Fitting a nanobody to the strands of a Bacillus DUF7662 domain

The site on this DUF7662 domain-containing protein from Bacillus poses a mixed chemical problem. Its strands expose leucine and phenylalanine among serines and charged residues, with helical and loop residues alongside. A binder has to cover the nonpolar patches without stranding the polar groups beside them. All structures here are computed, and every effect on binding is a judgment drawn from a predicted interface, not a measurement.

Target sequence: MNNINTENQYFSLQNFLGNWTEYSILLSFRQIEIIIGEALPEAAYKYQVWWVNSEISGSHASWWLDVGYEVTEVELGEFVNFRKI

Starting nanobody sequence: QVQLQESGGGLVQAGGSLRLSCAASGITFSKYPVAWYRQTPGKQRERIAIILLFGATFYVDSVKGRFTISRDDAKNTMYLQMNSLIPEDTAVYYCNLRKNSGEGDDNFWGRGTQVTVSS

Modelled complex:
Amino acid sequence: MNNINTENQYFSLQNFLGNWTEYSILLSFRQIEIIIGEALPEAAYKYQVWWVNSEISGSHASWWLDVGYEVTEVELGEFVNFRKI
Amino acid sequence: QVQLQESGGGLVQAGGSLRLSCAASGITFSKYPVAWYRQTPGKQRERIAIILLFGATFYVDSVKGRFTISRDDAKNTMYLQMNSLIPEDTAVYYCNLRKNSGEGDDNFWGRGTQVTVSS
């Protein structure tokens, strides 16, 4: 994984979740975009499968899985719940 | 001991307004998602408005543009401003706070406040 933009998104969300003091956080799509510094892709807004806790849909699941978080709830276009495993 | 207490319910004529309040003790509202739910007899409790940690709000379609959720962190109190009320808004309204734990998320509820909208 040598893409500088991908590394910035990955690190930004990992750093945020890794410093979160509660076991979970409900983040709006807009707040996630602020954290990662760019818009989420269209697929994240349209498809529940984009948010599955597996890299089968792409490497973006590592953004939360690598710091021991899982997505437990998604309301597309509104918010996502990240909970520590 | 987390306690949530709703107030501000009552009888109101259609087209009128009410403001519900939910005061919390034993927990800080600003650290958690907080929401209003409502329930009519024979139906399941429905989340109608939610305010997230960083201030984002979401509403079900049936109340958008008429209801506004807000939070006063200095008073540890959440509000629901309900305008342009219709008889279909008649329900028991519940305050909810969602606190996470190592086993999952806990939900804390108030006892509810009745809102009755007459035609």
């Amino acid at each position: 994984m040598n893409n500088i933009n991908t590394e910035n998104q990955y690190f930004s969300l990992q750093n945020f979740l890794g410093n979160w003091t509660e076991y979970s956080i409900l983040l709006s799509f807009r707040q996630i975009e602020i954290i990662i510094g760019e818009a989420l892709p269209e697929a994240a807004y349209k498809y529940q499968v984009w948010w599955v806790n597996s890299e089968i849909s792409g490497s973006h699941a590592s953004w939360w899985l690598d710091v021991g978080y899982e997505v437990t709830e998604v309301e597309l276009g509104e918010f996502v719940n990240f909970r520590k495993i | 001991q987390v306690q949530l207490q709703e107030s501000g319910g009552g009888l109101v004529q259609a087209g009128g307004s009410l403001r519900l309040s939910c005061a919390a003790s034993g927990i800080t509202f600003s650290k958690y998602p907080v929401a209003w739910y409502r329930q009519t007899p024979g139906k399941q409790r429905e989340r109608i408005a939610i305010i997230l940690l960083f201030g984002a709000t979401f509403y079900v379609d049936s109340v958008k543009g008429r209801f506004t959720i807000s939070r006063d962190d200095a008073k540890n109190t959440m509000y629901l401003q309900m305008n342009s009320l219709i008889p279909e808004d008649t329900a028991v309204y519940y305050c909810n706070l969602r606190k996470n734990s190592g086993e999952g998320d806990d939900n804390f509820w108030g006892r509810g406040t009745q809102v009755t909208v007459s035609s």

Residues are numbered sequentially along each chain, not by an antibody scheme. At the start, the binder's CDR2 loop lays Leu52, Leu53, Phe54 and Phe58 over a largely nonpolar part of the target, and Pro33 in CDR1 rests on target Leu26. Binder Lys31, Arg47 and Arg98 form salt bridges with target Glu22, Glu75 and Glu73, respectively. Each variant is made from the best design so far, called the reference, and compared with it. Mutations are always in the binder.

The first variant combines Arg98 to Thr, Asn100 to Ile and Ser101 to Thr in CDR3, and is expected to weaken binding greatly. Arg98 pairs with target Glu73, Asn100 hydrogen-bonds to target Ser24, and Ser101 only grazes target Tyr23. The variant cannot be placed reliably, so its contacts are unknown. Removing a charge and a polar side chain together is a plausible cause, and the starting design remains the reference.

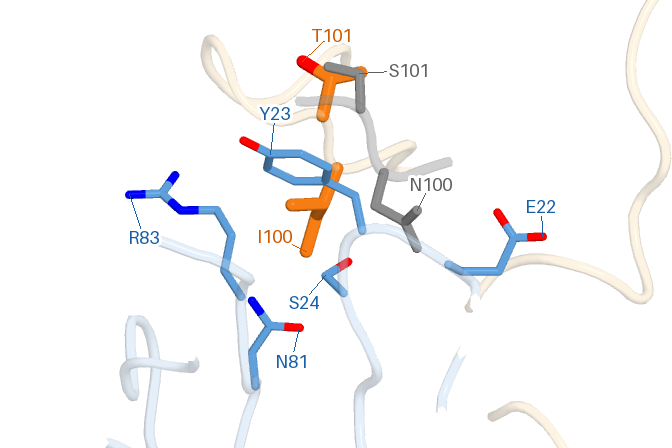
Asn100 to Ile and Ser101 to Thr near target Tyr23, Ser24 and Arg83, with old side chains gray, new ones orange and target residues blue. The close-ups each come from a single predicted structure, whose polar contacts are dashed; the text counts only contacts that most of the models share.

Against the target, Ser101 to Arg alone makes for a worse predicted binder. The serine makes little contact, yet replacing it leaves the binding position uncertain. A long cationic side chain may be hard to fit here, close to target Arg83. Serine stays.

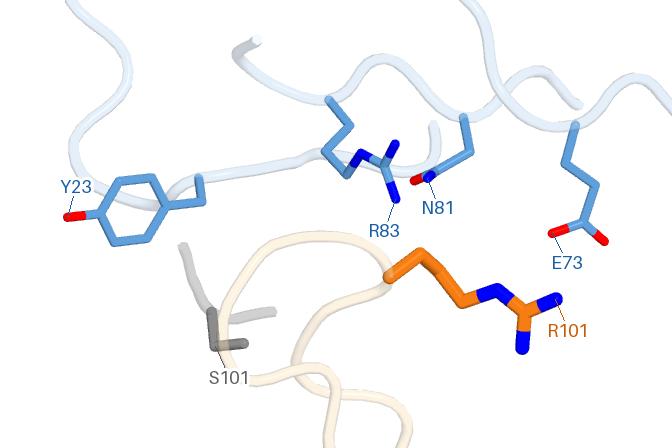
Ser101 to Arg, overlaid on the earlier pose, near target Tyr23, Glu73 and Arg83.

The modeled complex suggests that Ala56 to Trp, in CDR2, loosens binding severely. Alanine just reaches target Ser28, and with tryptophan no dependable arrangement emerges. The large indole probably fits poorly in this polar corner, so the mutation is dropped.

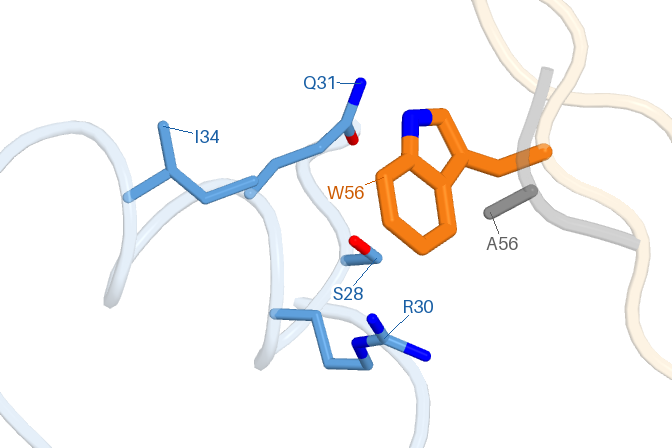
Ala56 to Trp beside target Ser28, Arg30, Gln31 and Ile34.

Note that Leu53 to Ile, Gly102 to Arg and Gly104 to Ser together are expected to strengthen the complex. Ile53 covers target Trp20 and Ile25 as leucine does, and Ser104, like glycine, only skims target Arg83. Arg102 lies against target Tyr23, which glycine hardly reaches, and the backbone of binder Ser101 gains a hydrogen bond to Arg83. A better-seated CDR3 may explain the gain, though no mutation is tested alone. This variant becomes the reference.

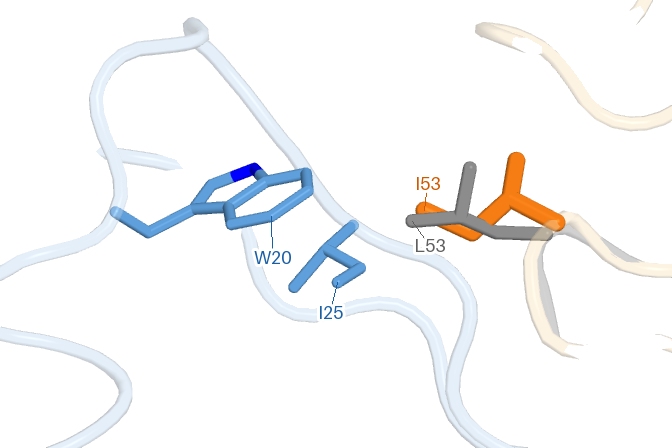
Leu53 to Ile beside target Trp20 and Ile25.

Ile50 to Leu, Arg102 to Asn and Asp105 to Leu are jointly expected to weaken binding. Leu50 makes fuller contact with target Phe79, but binder Leu52 loses its own. Asn102 still meets target Tyr23. Leucine cannot maintain the salt bridge that Asp105 makes with target Arg83 in the reference, and the Ser101 backbone bond to that arginine also disappears. Losing this polar hold is a likely cost, and the reference stands.

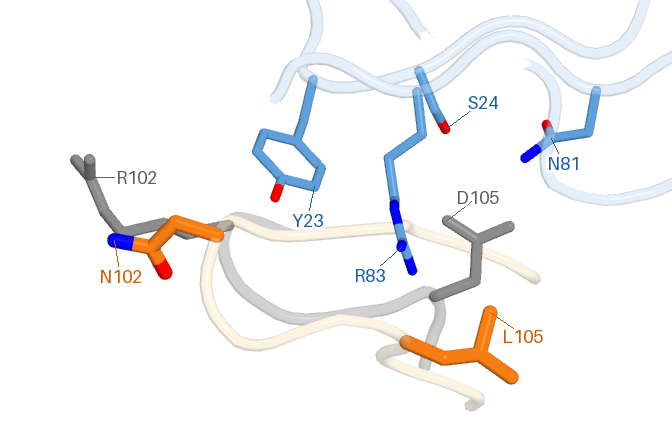
Arg102 to Asn and Asp105 to Leu near target Tyr23, Ser24, Asn81 and Arg83.

Against the target, Ile53 to Val with Asn100 to Ser makes for a better predicted binder. Valine gives up target Ile25 and only brushes Trp20. Whereas Asn100 in the reference merely leans on target Ser24, Ser100 nestles against Tyr23 and Ser24 and hydrogen-bonds to their backbone. Binder Asp105 also gains a hydrogen bond to target Asn81. The short hydroxyl side chain may let CDR3 settle closer, and both mutations are carried forward.

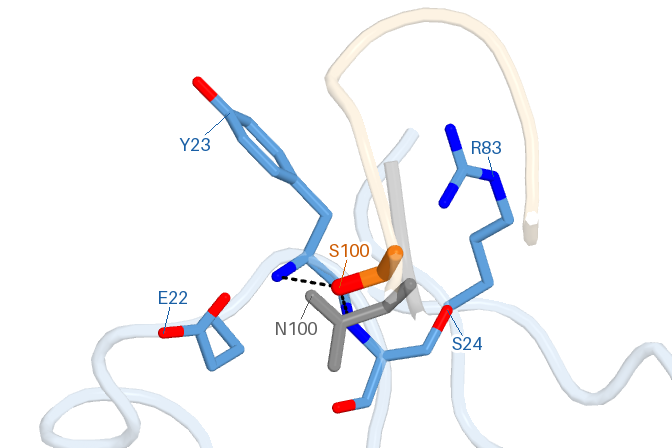
Asn100 to Ser near target Glu22, Tyr23, Ser24 and Arg83.

The modeled complex suggests that Phe54 to Met loosens binding. The phenyl ring spans target Phe16, Leu27 and Gln31, while methionine misses Leu27. Both side chains are nonpolar, so the broad, rigid shape of the ring seems to matter. Phe54 is retained.

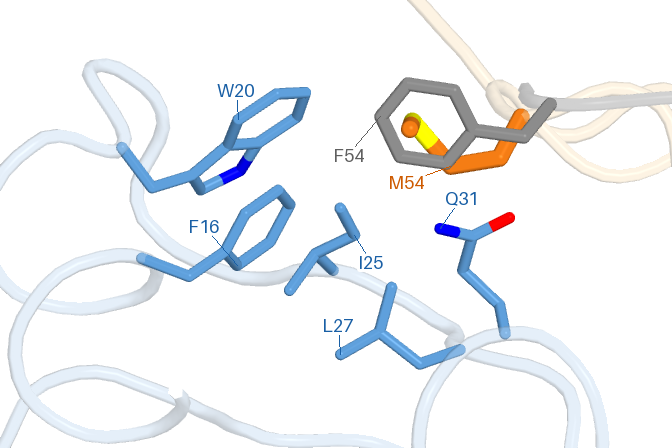
Phe54 to Met among target Phe16, Trp20, Ile25, Leu27 and Gln31.

Note that Leu52 to Ile with Phe58 to Trp is expected to weaken the complex substantially. Ile52 adds target Leu27 to leucine's partners, Leu26, Ser28 and Phe79. Trp58 stays on target Glu78 and Phe79 and hydrogen-bonds to the glutamate, but leaves Ser28. Binder Val53 gains contact with target Trp20 and Ile25, while binder Phe54 loses Gln31. These exchanges do not explain so large a drop, and neither mutation is kept.

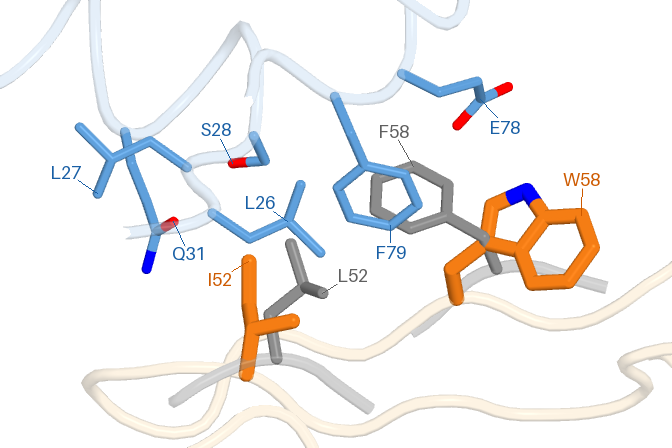
Leu52 to Ile and Phe58 to Trp over target Leu26, Leu27, Ser28, Glu78 and Phe79.

Pro33 to Phe, Ser101 to Pro and Ser104 to Asp are together expected to weaken binding sharply. In the reference, Pro33 sits on target Leu26, the Ser101 backbone bonds to target Arg83, and Ser104 skims that arginine. The variant has no trustworthy placement. Added bulk at 33 or a backbone constrained by proline at 101 could be responsible, and all three mutations are set aside.

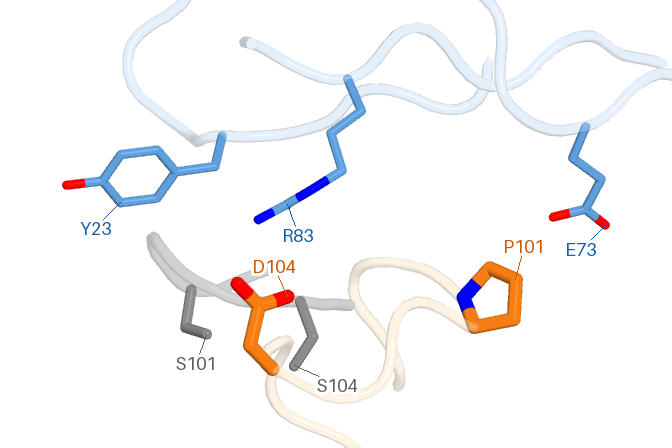
Ser101 to Pro and Ser104 to Asp, overlaid on the earlier pose, near target Tyr23, Glu73 and Arg83.

Against the target, Ile50 to Leu with Leu52 to Lys makes for a far worse predicted binder. Ile50 lies at the fringe of target Leu26 and Phe79, while Leu52 rests directly on them. The new contacts cannot be read with confidence, but a charge on this nonpolar patch would be costly to bury. The reference is unchanged.

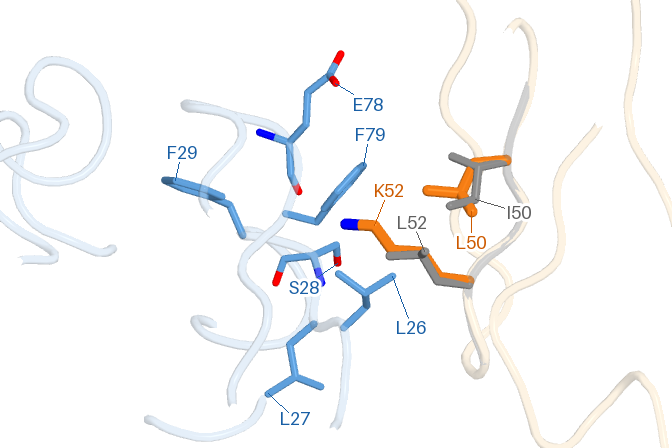
Ile50 to Leu and Leu52 to Lys, overlaid on the earlier pose, near target Leu26, Ser28 and Phe79.

The modeled complex suggests that Ser100 to Asn, Arg102 to Gly and Glu103 to Ser together loosen binding. Asn100 lacks serine's bonds to the target backbone. Gly102 gives up the hydrogen bonds that Arg102 now makes to target Tyr23 and, through its backbone, Arg83. Ser103 loses glutamate's faint touch on Arg83. Even binder Asp105, which is not mutated, lets go of target Ser24, Asn81 and Arg83, suggesting that these CDR3 contacts depend on one another. The variant is discarded.

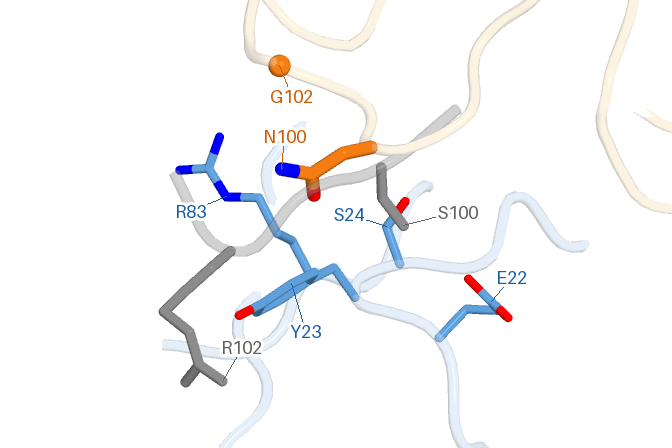
Ser100 to Asn and Arg102 to Gly near target Tyr23, Ser24 and Arg83.

Note that Lys31 to Gly, Ser100 to Asn and Ser101 to Ala are expected, as a set, to weaken the complex. Gly31 loses lysine's light contact with target Glu22. Asn100 meets Glu22 and bonds to the Ser24 backbone but leaves Tyr23, while Ala101 preserves the backbone bond to target Arg83. Binder Arg102 loses its bond to Arg83, and Asp105 its bond to Asn81. New contacts from binder Arg47 to target Phe79 and binder Phe54 to target Ile25 apparently do not compensate, so the reference holds.

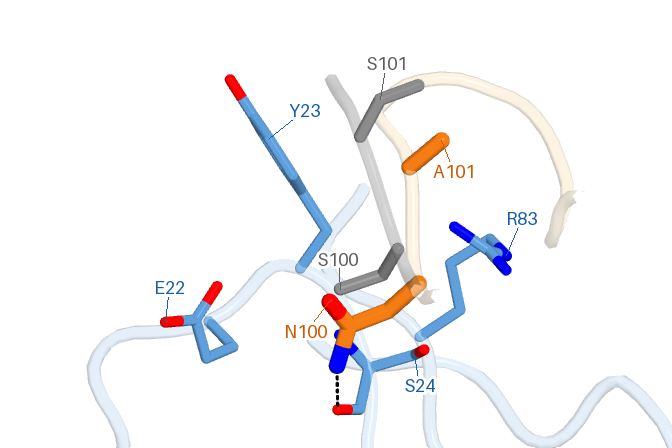
Ser100 to Asn and Ser101 to Ala near target Glu22, Tyr23, Ser24 and Arg83.

Ala56 to Asp is expected to improve binding. Where alanine scarcely meets target Ser28, aspartate fits against it, hydrogen-bonds to it and forms a salt bridge with target Arg30. A compact carboxylate seems to suit the hydroxyl and positive charge here, unlike the bulky tryptophan. This single mutation gives the new reference.

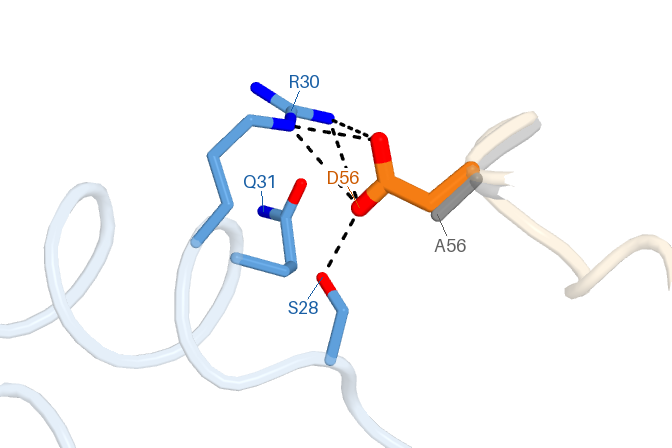
Ala56 to Asp beside target Ser28, Arg30 and Gln31.

Against the target, Tyr32 to Lys, Phe54 to Ile and Arg102 to Tyr make for a much worse predicted binder. Lys32 loses tyrosine's contact with target Glu22. Ile54 retains target Gln31 but misses Phe16 and Leu27. Tyr102 keeps arginine's contacts except the hydrogen bond to target Tyr23. Binder Ile50 gains contact with target Phe79, and the Ser104 backbone bonds to Arg83. Given the methionine result, losing the ring at 54 probably contributes. None of these mutations is adopted.

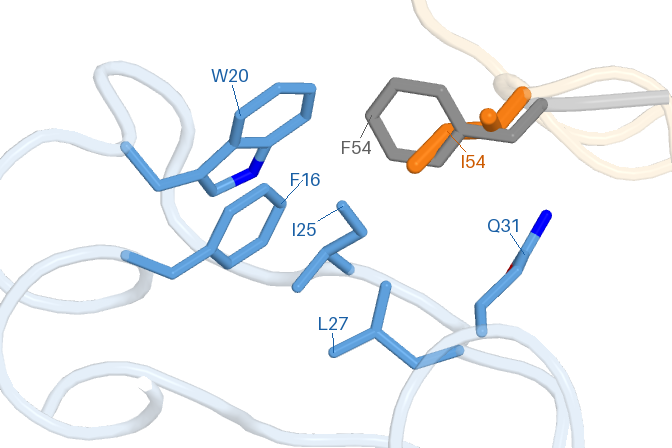
Phe54 to Ile among target Phe16, Trp20, Ile25, Leu27 and Gln31.

The modeled complex suggests that Arg102 to Lys leaves binding about the same. Lysine still lies along target Tyr23 and keeps the backbone bond to Arg83, losing only the hydrogen bond to the tyrosine. That bond therefore appears dispensable. With no clear gain, arginine stays.

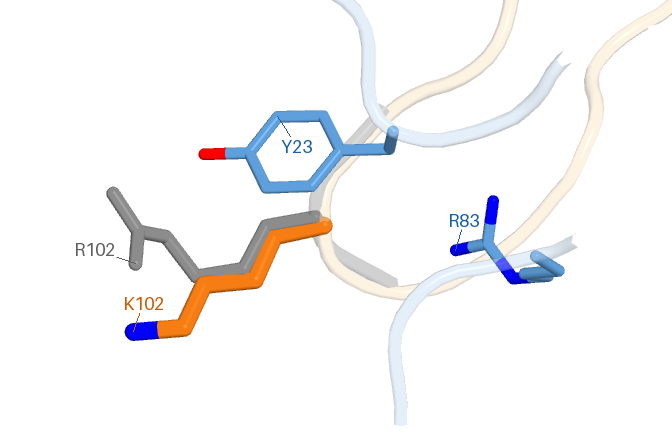
Arg102 to Lys near target Tyr23 and Arg83.

Note that Asp56 to Gly is expected to weaken the complex greatly. Glycine has no side chain to engage target Ser28 or Arg30. Farther away, binder Tyr32 leaves target Glu22 and Arg102 loses its hydrogen bond to Tyr23, although binder Phe54 picks up target Ile25. Glycine may loosen the loop as well as removing the salt bridge. Aspartate is retained.

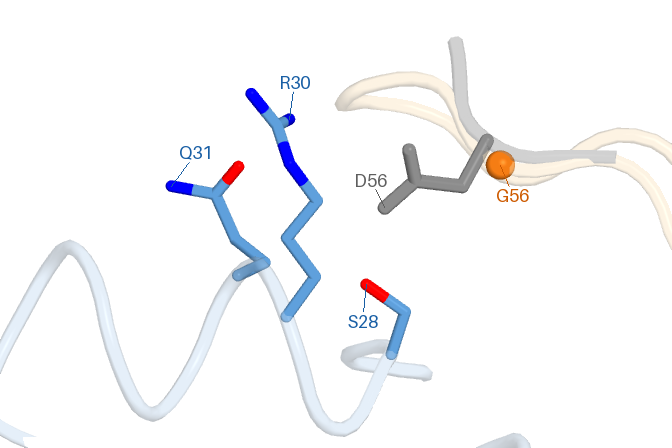
Asp56 to Gly beside target Ser28, Arg30 and Gln31.

Ile50 to Phe with Phe58 to Leu is expected to weaken binding. Phe50 covers target Leu26 and Phe79 more fully than isoleucine, while Leu58 keeps target Glu78 and Phe79 but loses Ser28. Binder Arg98 gains Leu26, yet Pro33 loses it, Leu52 loses Phe79 and Tyr32 loses target Glu22. The new ring may displace its neighbors more than it adds to them. The reference stands.

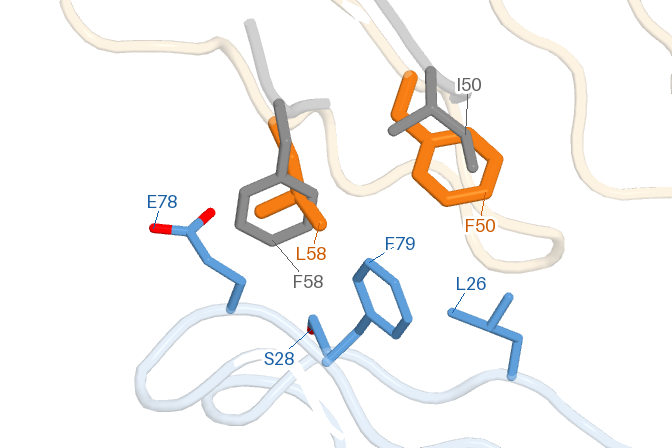
Ile50 to Phe and Phe58 to Leu over target Leu26, Ser28, Glu78 and Phe79.

Against the target, Tyr32 to Val makes for an essentially unchanged predicted binder. Tyrosine rests on target Glu22 and valine has no lasting contact, which suggests that this interaction contributes little. The reference keeps Tyr32.

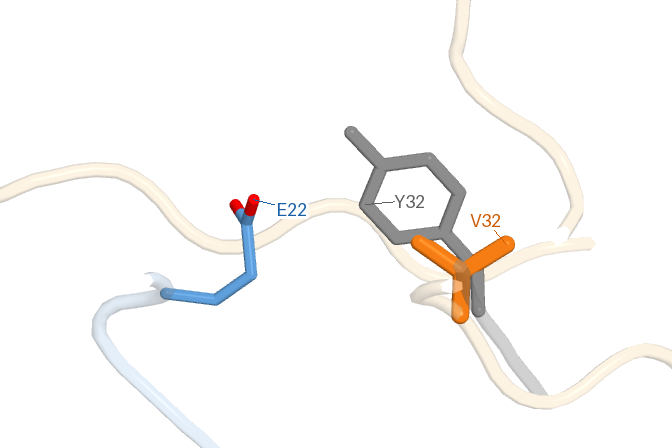
Tyr32 to Val near target Glu22.

The modeled complex suggests that Asp105 to His loosens binding. Aspartate hydrogen-bonds to target Ser24 and Asn81 and pairs with Arg83, whereas histidine holds none of them. Binder Arg102 also loses its hydrogen bond to target Tyr23. As with leucine here, the missing negative charge is a likely cause, and aspartate stays.

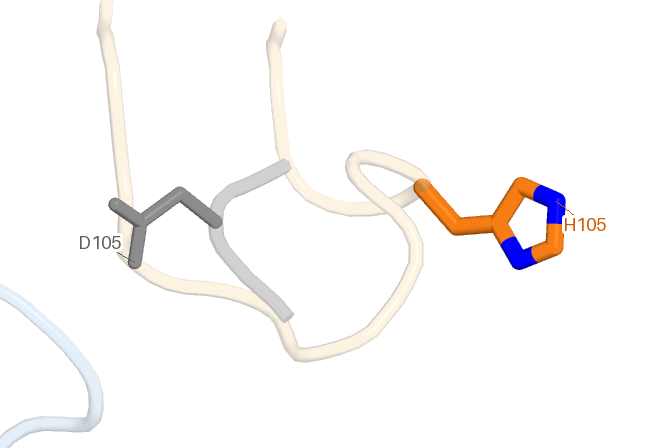
Asp105 to His, with the earlier binder overlaid on the new pose and no target residue close enough to draw.

The best design overall is the reference established by Ala56 to Asp. Relative to the start, it also carries Leu53 to Val, Asn100 to Ser, Gly102 to Arg and Gly104 to Ser. Its interface is confidently modeled, and it is predicted to bind far better than the starting nanobody.

Final nanobody sequence: QVQLQESGGGLVQAGGSLRLSCAASGITFSKYPVAWYRQTPGKQRERIAIILVFGDTFYVDSVKGRFTISRDDAKNTMYLQMNSLIPEDTAVYYCNLRKSSRESDDNFWGRGTQVTVSS

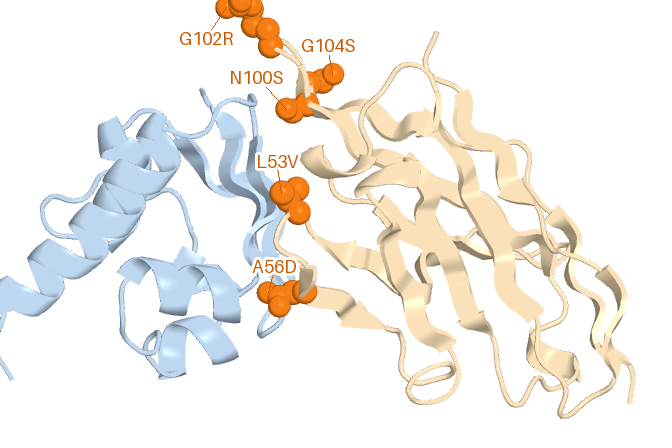
The final complex, with the target pale blue, the binder pale orange and side chains that differ from the start as orange spheres.

For this target, the predictions favor a closely fitted nonpolar center bordered by matched charges. The center uses binder Leu52 and Phe58 around target Phe79, Pro33 on target Leu26, and the ring of Phe54 across target Phe16, Leu27 and Gln31. At the border, the best-supported choices are short acidic side chains: Asp56 for target Ser28 and Arg30, and Asp105 for target Ser24, Asn81 and Arg83. Binder Lys31, Arg47 and Arg98 supply positive partners for the target's glutamates, though none is tested alone. In CDR3, the favored designs have serine at 100 against the target backbone, a small residue at 101, and arginine or lysine at 102 along target Tyr23. Position 32 tolerates valine.

The predictions argue against tryptophan or glycine at 56, arginine at 101, and losing the ring at 54 or the carboxylate at 105. Every variant that alters 50, 52 or 58 also fares worse, although always with other mutations present, so a new contact there is worth weighing against those its neighbors may lose.